User: My target is the bleomycin resistance protein: MSITKPILRIFDYDKAIEFYINWLGFKTDWEHKPEGVPVYIQISMRDVVLYLSEHHGDASPGSHIAIDDFSELRDYHAHLIAKKYKYNRPGLEVPEWNDRAITMTVHDPFGNRLTFSEELKR

My starting design is an 84-residue minibinder: MDLELTLSDDFEVLSVFRDVLVFKGKRLVYLRVTVREKSSGEEAMIFATLDLDTGKIIEQAVSLPPGAKNLMSKKDYVVRMVDN

Predicted structure:
């Protein structure tokens, strides 16, 4: 079974940690952060695994990651709002393509986006 | 100048990322290699960086999964600078 690990472009280690770790609740699995060398980090949350890279050859900014079947999304959203992260205050939306789902989109400091969705059972 | 990785037979290469770049005013050769131990299937990532102005390897590191700190040691790989 294959595992997908998208590589997202970052430009600043501290801002990436503030957004992905401190706010969104990802954990750092490992990091390579020597002085004077582009940072490369593996982070994860639940079954979502991402790489974050300062290397221009790894990724361009502007990636959009869709994370479907994100259970308890409404509770997660409430947790994020309660943390009062300075640069994002996302809403919960019902998408046009599925009136039985909720979605939440967040924007990182580098032009990347993550959209979490959960299908509501009726 | 370039970087050469020699890897023990216990491991296989899954991917190689190599680039020459300018980063924070330094000319670098940047090498990142994902490897897998054949016996366990566990993966590791080897990093190496060569400073092209000094000809010195300024960084070598291995990133290991949590709980696998003994997966790879200095005996399992060698990185060296090579002249072209």
């Amino acid at each position: 079974m294959s595992i997908t690990k998208p590589i997202l472009r970052i430009f600043d280690y501290d801002k990436a940690i503030e957004f992905y770790i401190n706010w969104l609740g990802f954990k750092t699995d490992w990091e390579h952060k020597p002085e004077g060398v582009p940072v490369y980090i593996q982070i994860s949350m639940r079954d979502v695994v991402l790489y974050l890279s300062e290397h221009h050859g790894d990724a361009s900014p502007g990636s959009h990651i869709a994370i479907d079947d994100f259970s308890e999304l409404r509770d997660y959203h409430a947790h994020l709002i309660a943390k009062k992260y300075k640069y994002n205050r996302p809403g919960l939306e019902v998408p046009e393509w599925n009136d039985r789902a909720i979605t939440m989109t967040v924007h990182d400091p580098f032009g990347n986006r993550l959209t979490f969705s959960e299908e509501l059972k009726r | 100048m370039d970087l050469e990785l020699t890897l023990s037979d216990d491991f296989e290469v899954l991917s190689v990322f190599r680039d020459v770049l300018v980063f924070k005013g330094k000319r670098l050769v940047y090498l990142r290699v994902t490897v897998r131990e054949k016996s366990s299937g566990e993966e590791a990532m080897i990093f190496a960086t060569l400073d092209l102005d000094t000809g010195k390897i300024i960084e070598q590191a291995v990133s290991l999964p949590p709980g696998a700190k003994n997966l790879m040691s200095k005996k399992d790989y060698v990185v060296r600078m090579v002249d072209n």

Where does it sit on the target?

Expert: Every structure and outcome here is computed, and none is measured in the lab. The binder lays its strands across target strand residues W30, H32, Y40 and Y51, and against two target loops, one running through P34, G36, V37 and P38, the other from H55 to D58. The site offers aromatic rings, small nonpolar surfaces and some negative charge.

User: With the binder edit Y30M, is binding to the target tightened or loosened?

Expert: Loosened, by the look of the prediction. Binder Y30, on strand 3, rests against target V37, P38 and H55, touching both loops. With methionine, the binder cannot be placed with confidence. A flexible chain may be a poor substitute for a broad, rigid ring. The starting design stays.

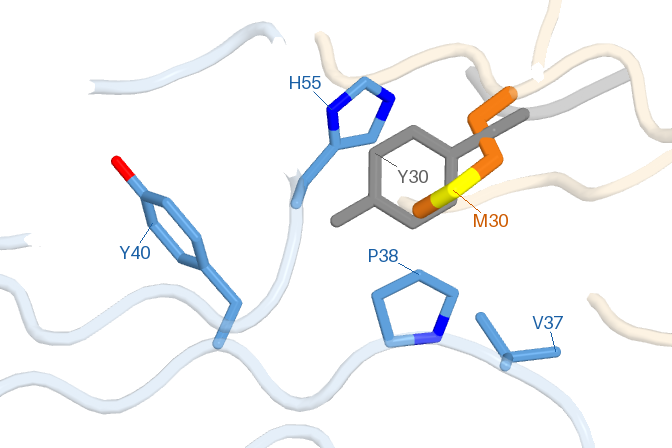
Y30M, with the old side chain in gray, the new one in orange, and target V37, P38, Y40 and H55 in blue. Only one of the repeated predictions is pictured each time, with dashes for its possible hydrogen bonds; only those that persist from model to model count as bonds in the text.

User: Would ordering L21V/R32K give me a better binder than I have now?

Expert: No, a far worse one is predicted. Binder L21 touches target H55 and H56, while binder R32 lies against target Y40 and forms a salt bridge with D58. Both side chains get shorter, and no reliable complex emerges. Lost reach is a plausible cause, but this round cannot separate the edits. Neither is kept.

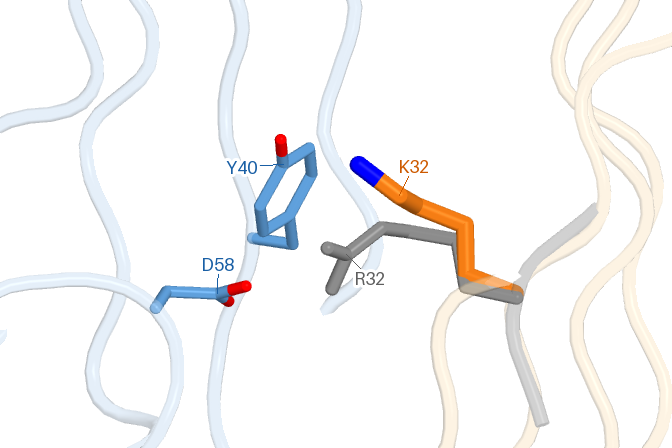
R32K with target Y40 and D58, the variant overlaid on the earlier design's pose.

User: Is Y30I harmful or helpful?

Expert: Harmful, according to the prediction. The tyrosine's contacts with target V37, P38 and H55 give way to an uncertain placement. Since methionine and isoleucine both fall short, hydrophobicity alone seems insufficient here, and the binder keeps Y30.

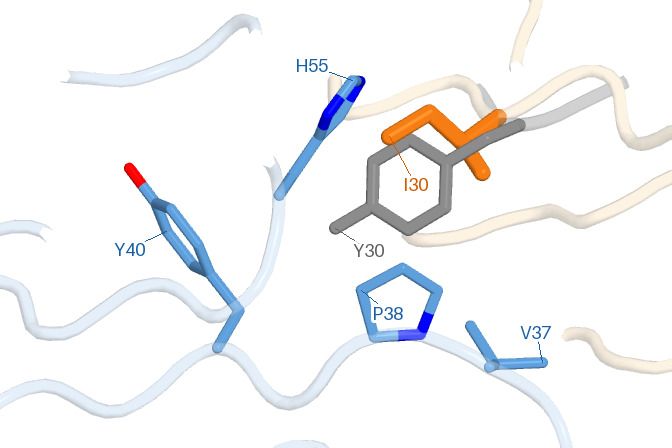
Y30I beside target V37, P38, Y40 and H55.

User: Verdict on K26R/S63M?

Expert: Beneficial, as modelled, and this becomes the best design so far. On binder strand 5, S63 touches only target W30, whereas methionine extends across W30, E31 and H32. Binder K26 has no lasting contact, and arginine just grazes target E35 and G36. Elsewhere, binder D19 gains a hydrogen bond to target H56, and binder E59 settles against target H32. The methionine's wider coverage is a tempting explanation, but the edits arrive together and neither can claim the credit.

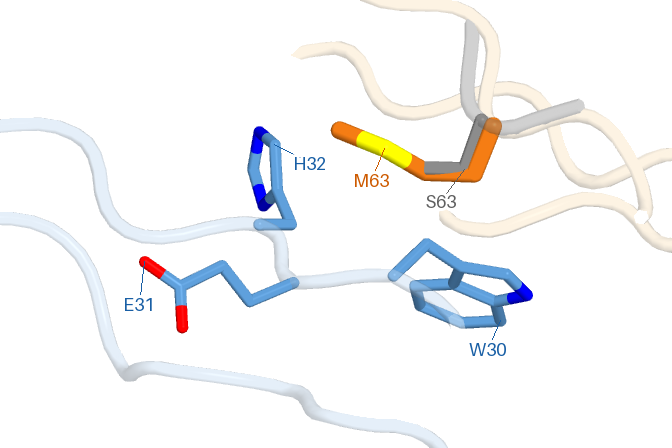
S63M with target W30, E31 and H32.

User: What does F17R do to the strength of the complex?

Expert: Nothing notable in the prediction. Binder F17, on strand 2, lies against target H55, G57 and D58. Arginine instead makes a hydrogen bond to the G57 backbone and a salt bridge with D58, while binder D19 loses its hydrogen bond to target H56 and binder L21 its packing there. Gains and losses may cancel, and F17 stays.

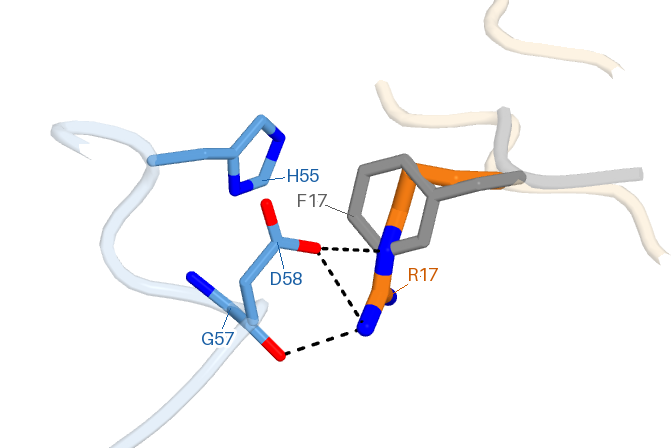
F17R beside target H55, G57 and D58.

User: Before I put R32A on the order sheet, tell me: does it hurt binding to the target?

Expert: Yes, predicted binding suffers badly. Alanine has neither the length to cover target Y40 nor the charge to pair with D58, and the binder has no dependable placement. As a lone edit, this points directly to the importance of binder R32, which stays.

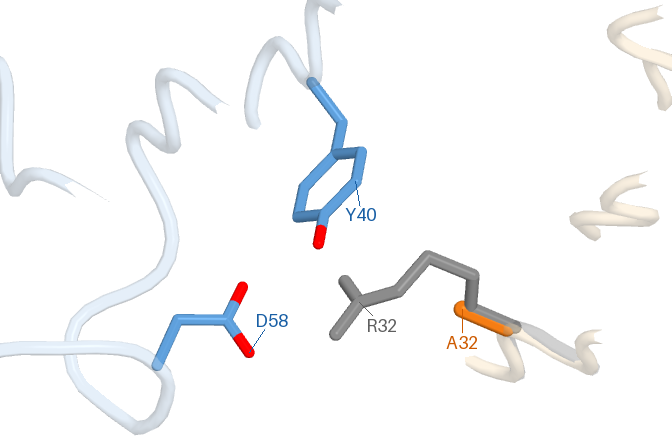
R32A with target Y40 and D58, the variant superimposed on the earlier design's pose.

User: Does R32K/E59R tighten binding or loosen it?

Expert: It loosens predicted binding greatly, so both edits are dropped. Besides replacing the arginine at target Y40 and D58, it reverses the charge of binder E59, which hydrogen-bonds to target H32 and touches H32 and P34. The new contacts are too uncertain to read. Both variants containing R32K fare very poorly, which casts suspicion on lysine, though each carries a second edit.

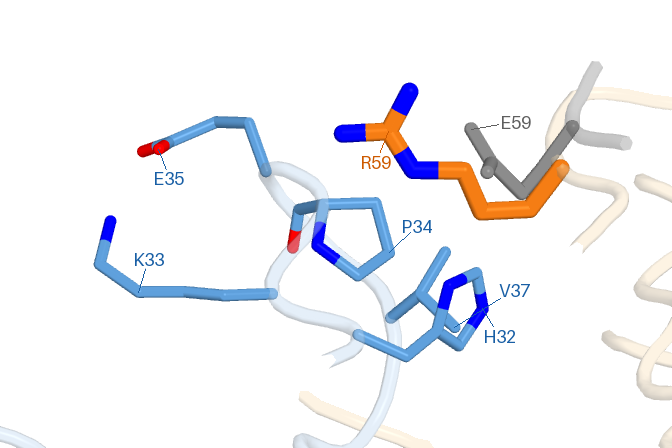
E59R near target H32, K33, P34, E35 and V37.

User: Would I get a better binder by ordering R26M?

Expert: No, a worse one is expected. Where binder R26 only brushes target E35 and G36, methionine sits against G36, but binder E59 loses its packing with target H32. A polar side chain may suit this edge of the site, near an acidic residue, better than a greasy one. R26 stays.

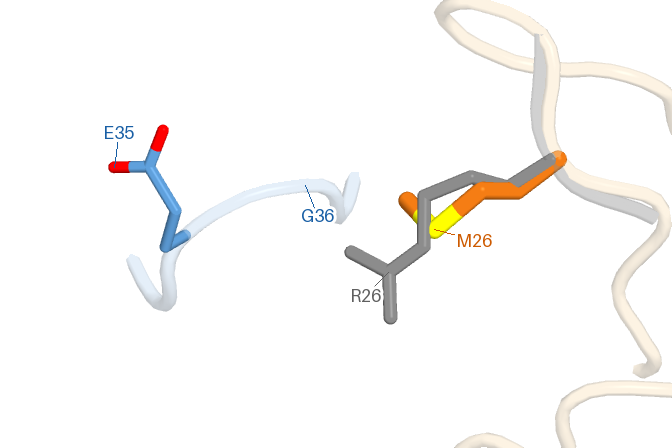
R26M beside target E35 and G36.

User: Is R26E/L64Y harmful or helpful?

Expert: Harmful, the prediction suggests. Glutamate at binder position 26 gives up the light contact with target E35 and G36, and the hydrogen bond from binder D19 to target H56 disappears. At binder loop position 64, tyrosine only skims target W30, as leucine does. Repulsion from target E35 is possible, but either edit could be responsible, and neither is carried forward.

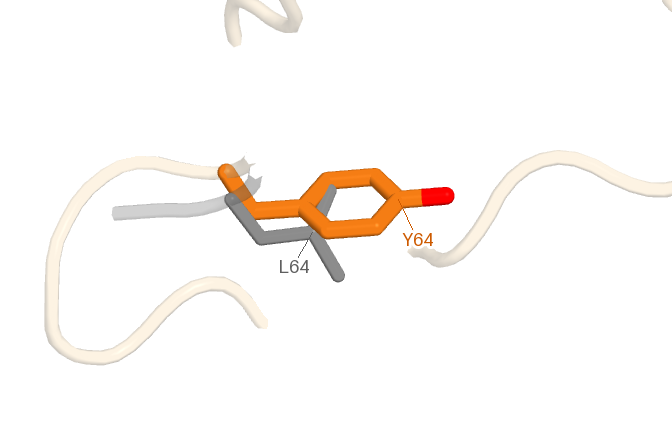
L64Y, with no target residue near enough to be drawn.

User: Verdict on R32M?

Expert: Strongly detrimental, as computed. Methionine is long and could in principle lie against target Y40, but it cannot replace the salt bridge with D58, and no trustworthy complex results. A long nonpolar chain is apparently not enough, so the binder retains R32.

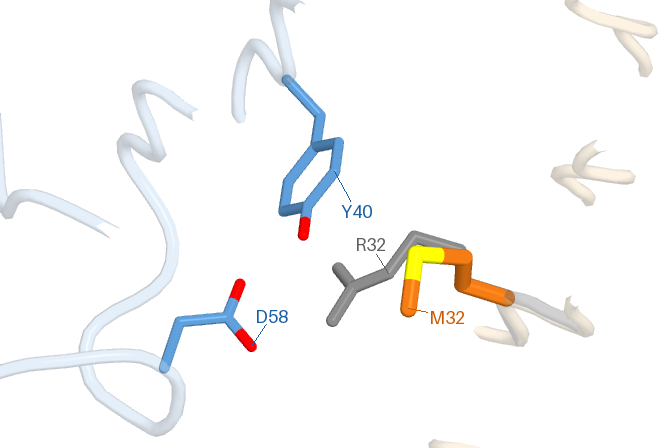
R32M with target Y40 and D58, the variant overlaid on the earlier design's pose.

User: What does F23E/E59D do to the strength of the complex?

Expert: Nothing notable is predicted. Binder F23 covers target G36, V37 and P38, while glutamate touches only P38. Aspartate at binder position 59 keeps the hydrogen bond to target H32 and the contact with P34, but no longer packs against H32. Binder L21 trades target H56 for P38, binder Y30 leaves P38, and binder D19 loses its hydrogen bond to H56. The contacts do not explain why these losses cost so little. The best design so far is unchanged.

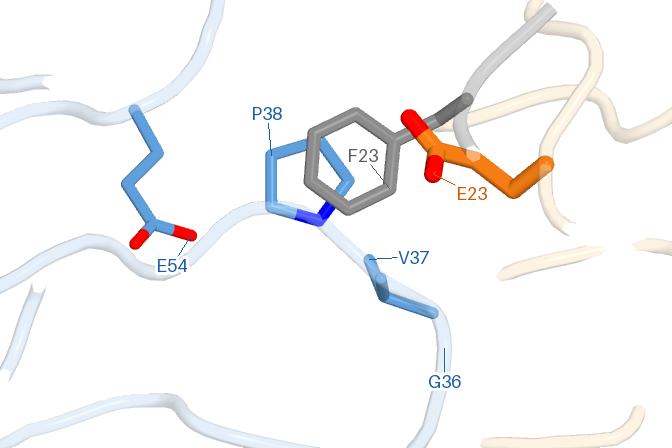
F23E beside target G36, V37, P38 and E54.

User: Before R32F goes on the order sheet, does it hurt binding?

Expert: Yes, modelled binding suffers severely, and the edit is discarded. An aromatic ring might seem a natural partner for target Y40, but it offers D58 no charge, and the binder's position becomes uncertain. Taken with the other replacements, this suggests a need for arginine's combination of reach, positive charge and a flat, hydrogen-bonding tip.

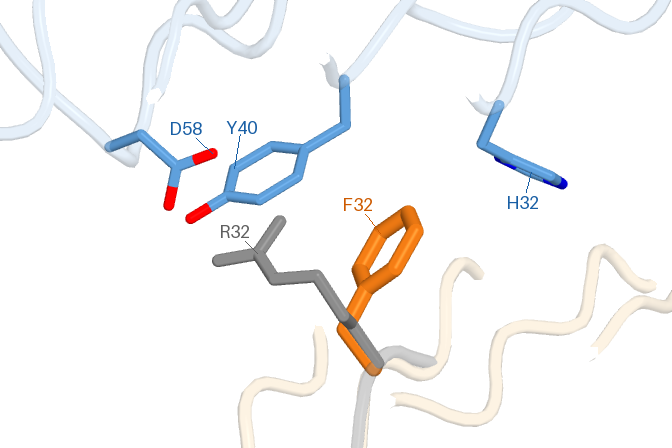
R32F with target H32, Y40 and D58, the variant superimposed on the earlier design's pose.

User: With F47K, is binding tightened or loosened?

Expert: Greatly loosened, going by the prediction. Binder F47, on strand 4, nestles among the rings of target W30, H32 and Y40. With lysine there is no convincing placement, probably because it removes aromatic packing and puts a charge where shedding water is costly. F47 stays.

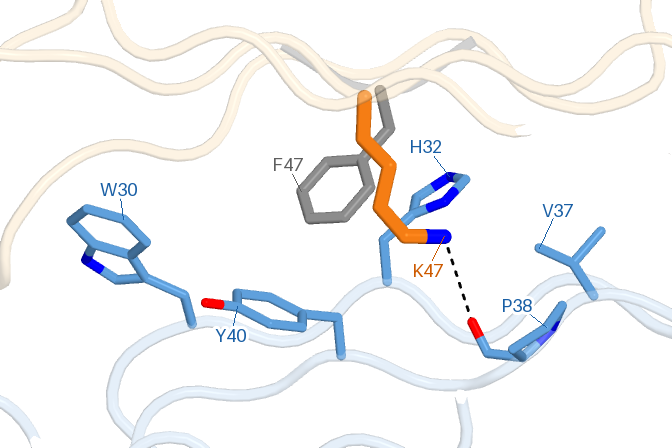
F47K among target W30, H32, V37, P38 and Y40.

User: Would ordering L28V give me a better binder?

Expert: No, the prediction is a worse binder. Binder L28 only grazes target G36 and P38, and the shorter valine makes no lasting contact. Binder L21 also exchanges target H55 and H56 for P38, and binder D19 loses its hydrogen bond to H56. The leucine may help position its neighbours, and it is retained.

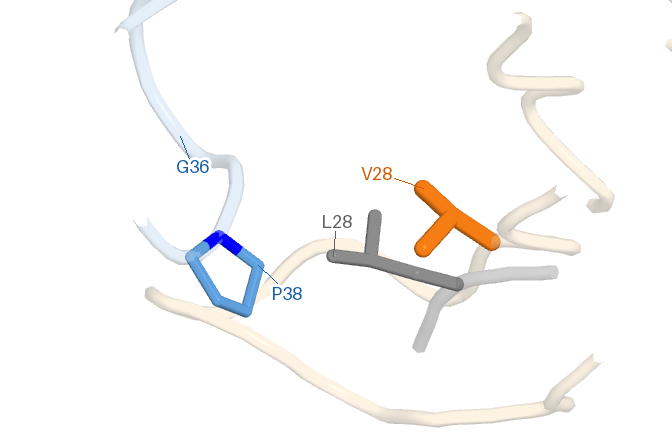
L28V near target G36 and P38.

User: Is D19S harmful or helpful?

Expert: Helpful, as predicted, so it joins K26R/S63M in the best design so far. Binder D19, on strand 2, rests against target H55 and hydrogen-bonds to H56. Serine keeps the H55 contact and hydrogen-bonds to that histidine instead. A small neutral hydroxyl may fit better than a carboxylate beside a target loop that also carries E54 and D58.

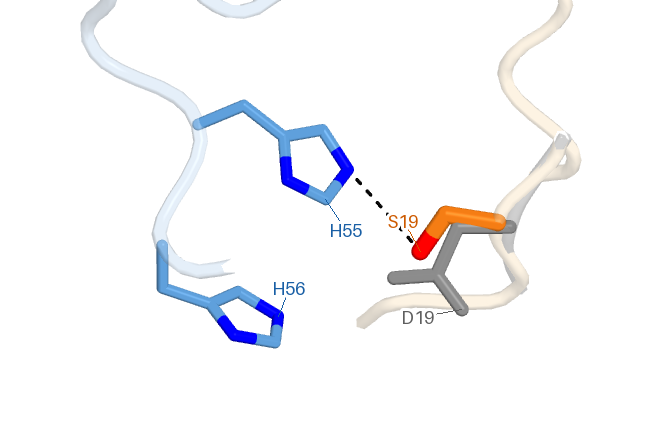
D19S with target H55 and H56.

User: Verdict on R26N?

Expert: Neutral in the prediction. Binder R26 brushes target E35 and G36, and asparagine brushes only G36. Positive charge therefore seems dispensable here, and the contrast with methionine fits a preference for polarity. With nothing gained, R26 stays.

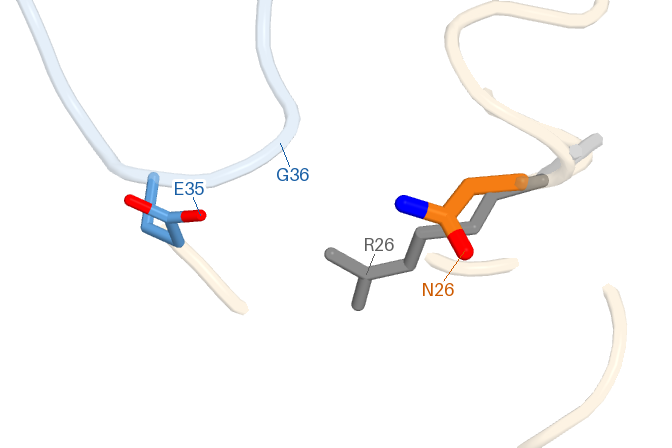
R26N beside target E35 and G36.

User: What does M63P do to the strength of the complex?

Expert: It strengthens the modelled complex and is carried forward. Methionine's packing against target W30, E31 and H32 gives way to a hydrogen bond between the binder backbone and W30. Binder F23, R26 and I58 gain contacts with target E54, G36 and P34, respectively. In exchange, binder L21 leaves target H56, binder M45 leaves target Y51, and binder E59 loses its hydrogen bond to target H32. Proline restricts the backbone and has no amide hydrogen, so it may help by holding its carbonyl in place to accept the bond.

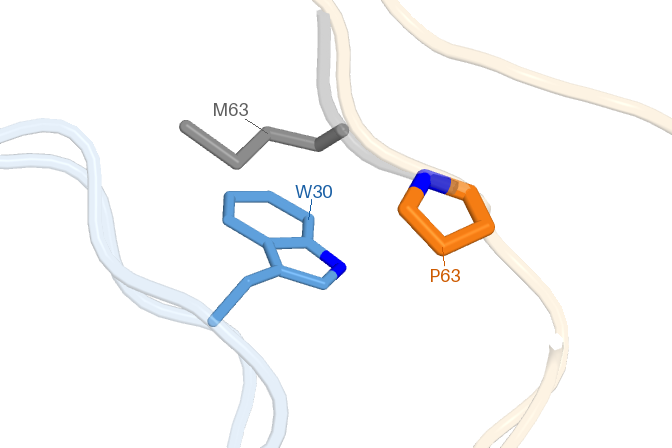
M63P with target W30, the old binder overlaid on the new pose.

User: Before I put L28F on the order sheet, does it hurt binding?

Expert: Yes, binding is expected to suffer. In the best design so far, binder L28 rests against target V37. Phenylalanine reaches both G36 and V37, and binder P66 picks up target S44, but binder R26 loses target G36 and binder Y30 loses target P38. The ring may crowd its neighbours. With valine also worse, leucine looks like a good intermediate size, and it stays.

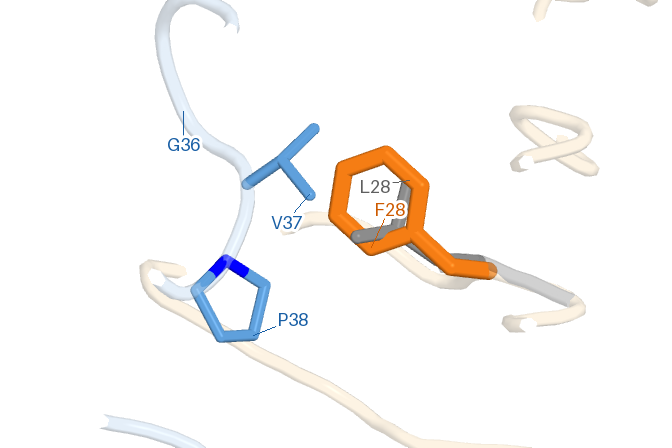
L28F beside target G36, V37 and P38.

User: Which design comes out best overall?

Expert: The one carrying D19S/K26R/S63P relative to the start: MDLELTLSDDFEVLSVFRSVLVFKGRRLVYLRVTVREKSSGEEAMIFATLDLDTGKIIEQAVPLPPGAKNLMSKKDYVVRMVDN

It is predicted to bind far better than the starting design, and its interface is modelled with confidence.

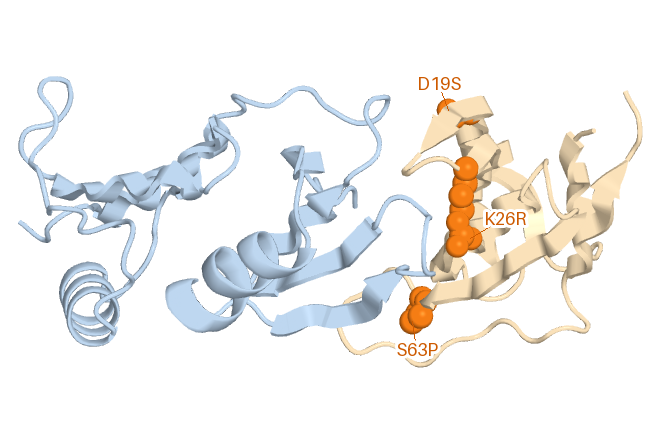
The whole final complex, with the target in pale blue, the binder in pale orange, and side chains that differ from the start as orange spheres.

User: So what does this target want from a binder?

Expert: The predictions favor three anchors on the binder: arginine at 32 for target Y40 and D58, phenylalanine at 47 among target W30, H32 and Y40, and tyrosine at 30 spanning target V37, P38 and H55.

Around them, they favor a small hydroxyl at binder position 19 for target H55, a medium-sized leucine at 28, and a polar residue such as arginine or asparagine at 26. Proline is favored at 63, within a stretch rich in hydrogen bonds: binder Q60 bonds to target H32 and the E31 backbone, the binder's P63 backbone to target W30, and its L64 backbone to target K5 and Q42. Binder positions 17, 23 and 59 look more forgiving, at least of F17R and the paired F23E/E59D.

The predictions argue against replacing binder R32, putting lysine at 47, swapping the ring at 30 for an aliphatic chain, shrinking or enlarging 28, or placing methionine at 26. Extra contact at one position is no guarantee of improvement, so judge each edit by what its neighbours keep as well.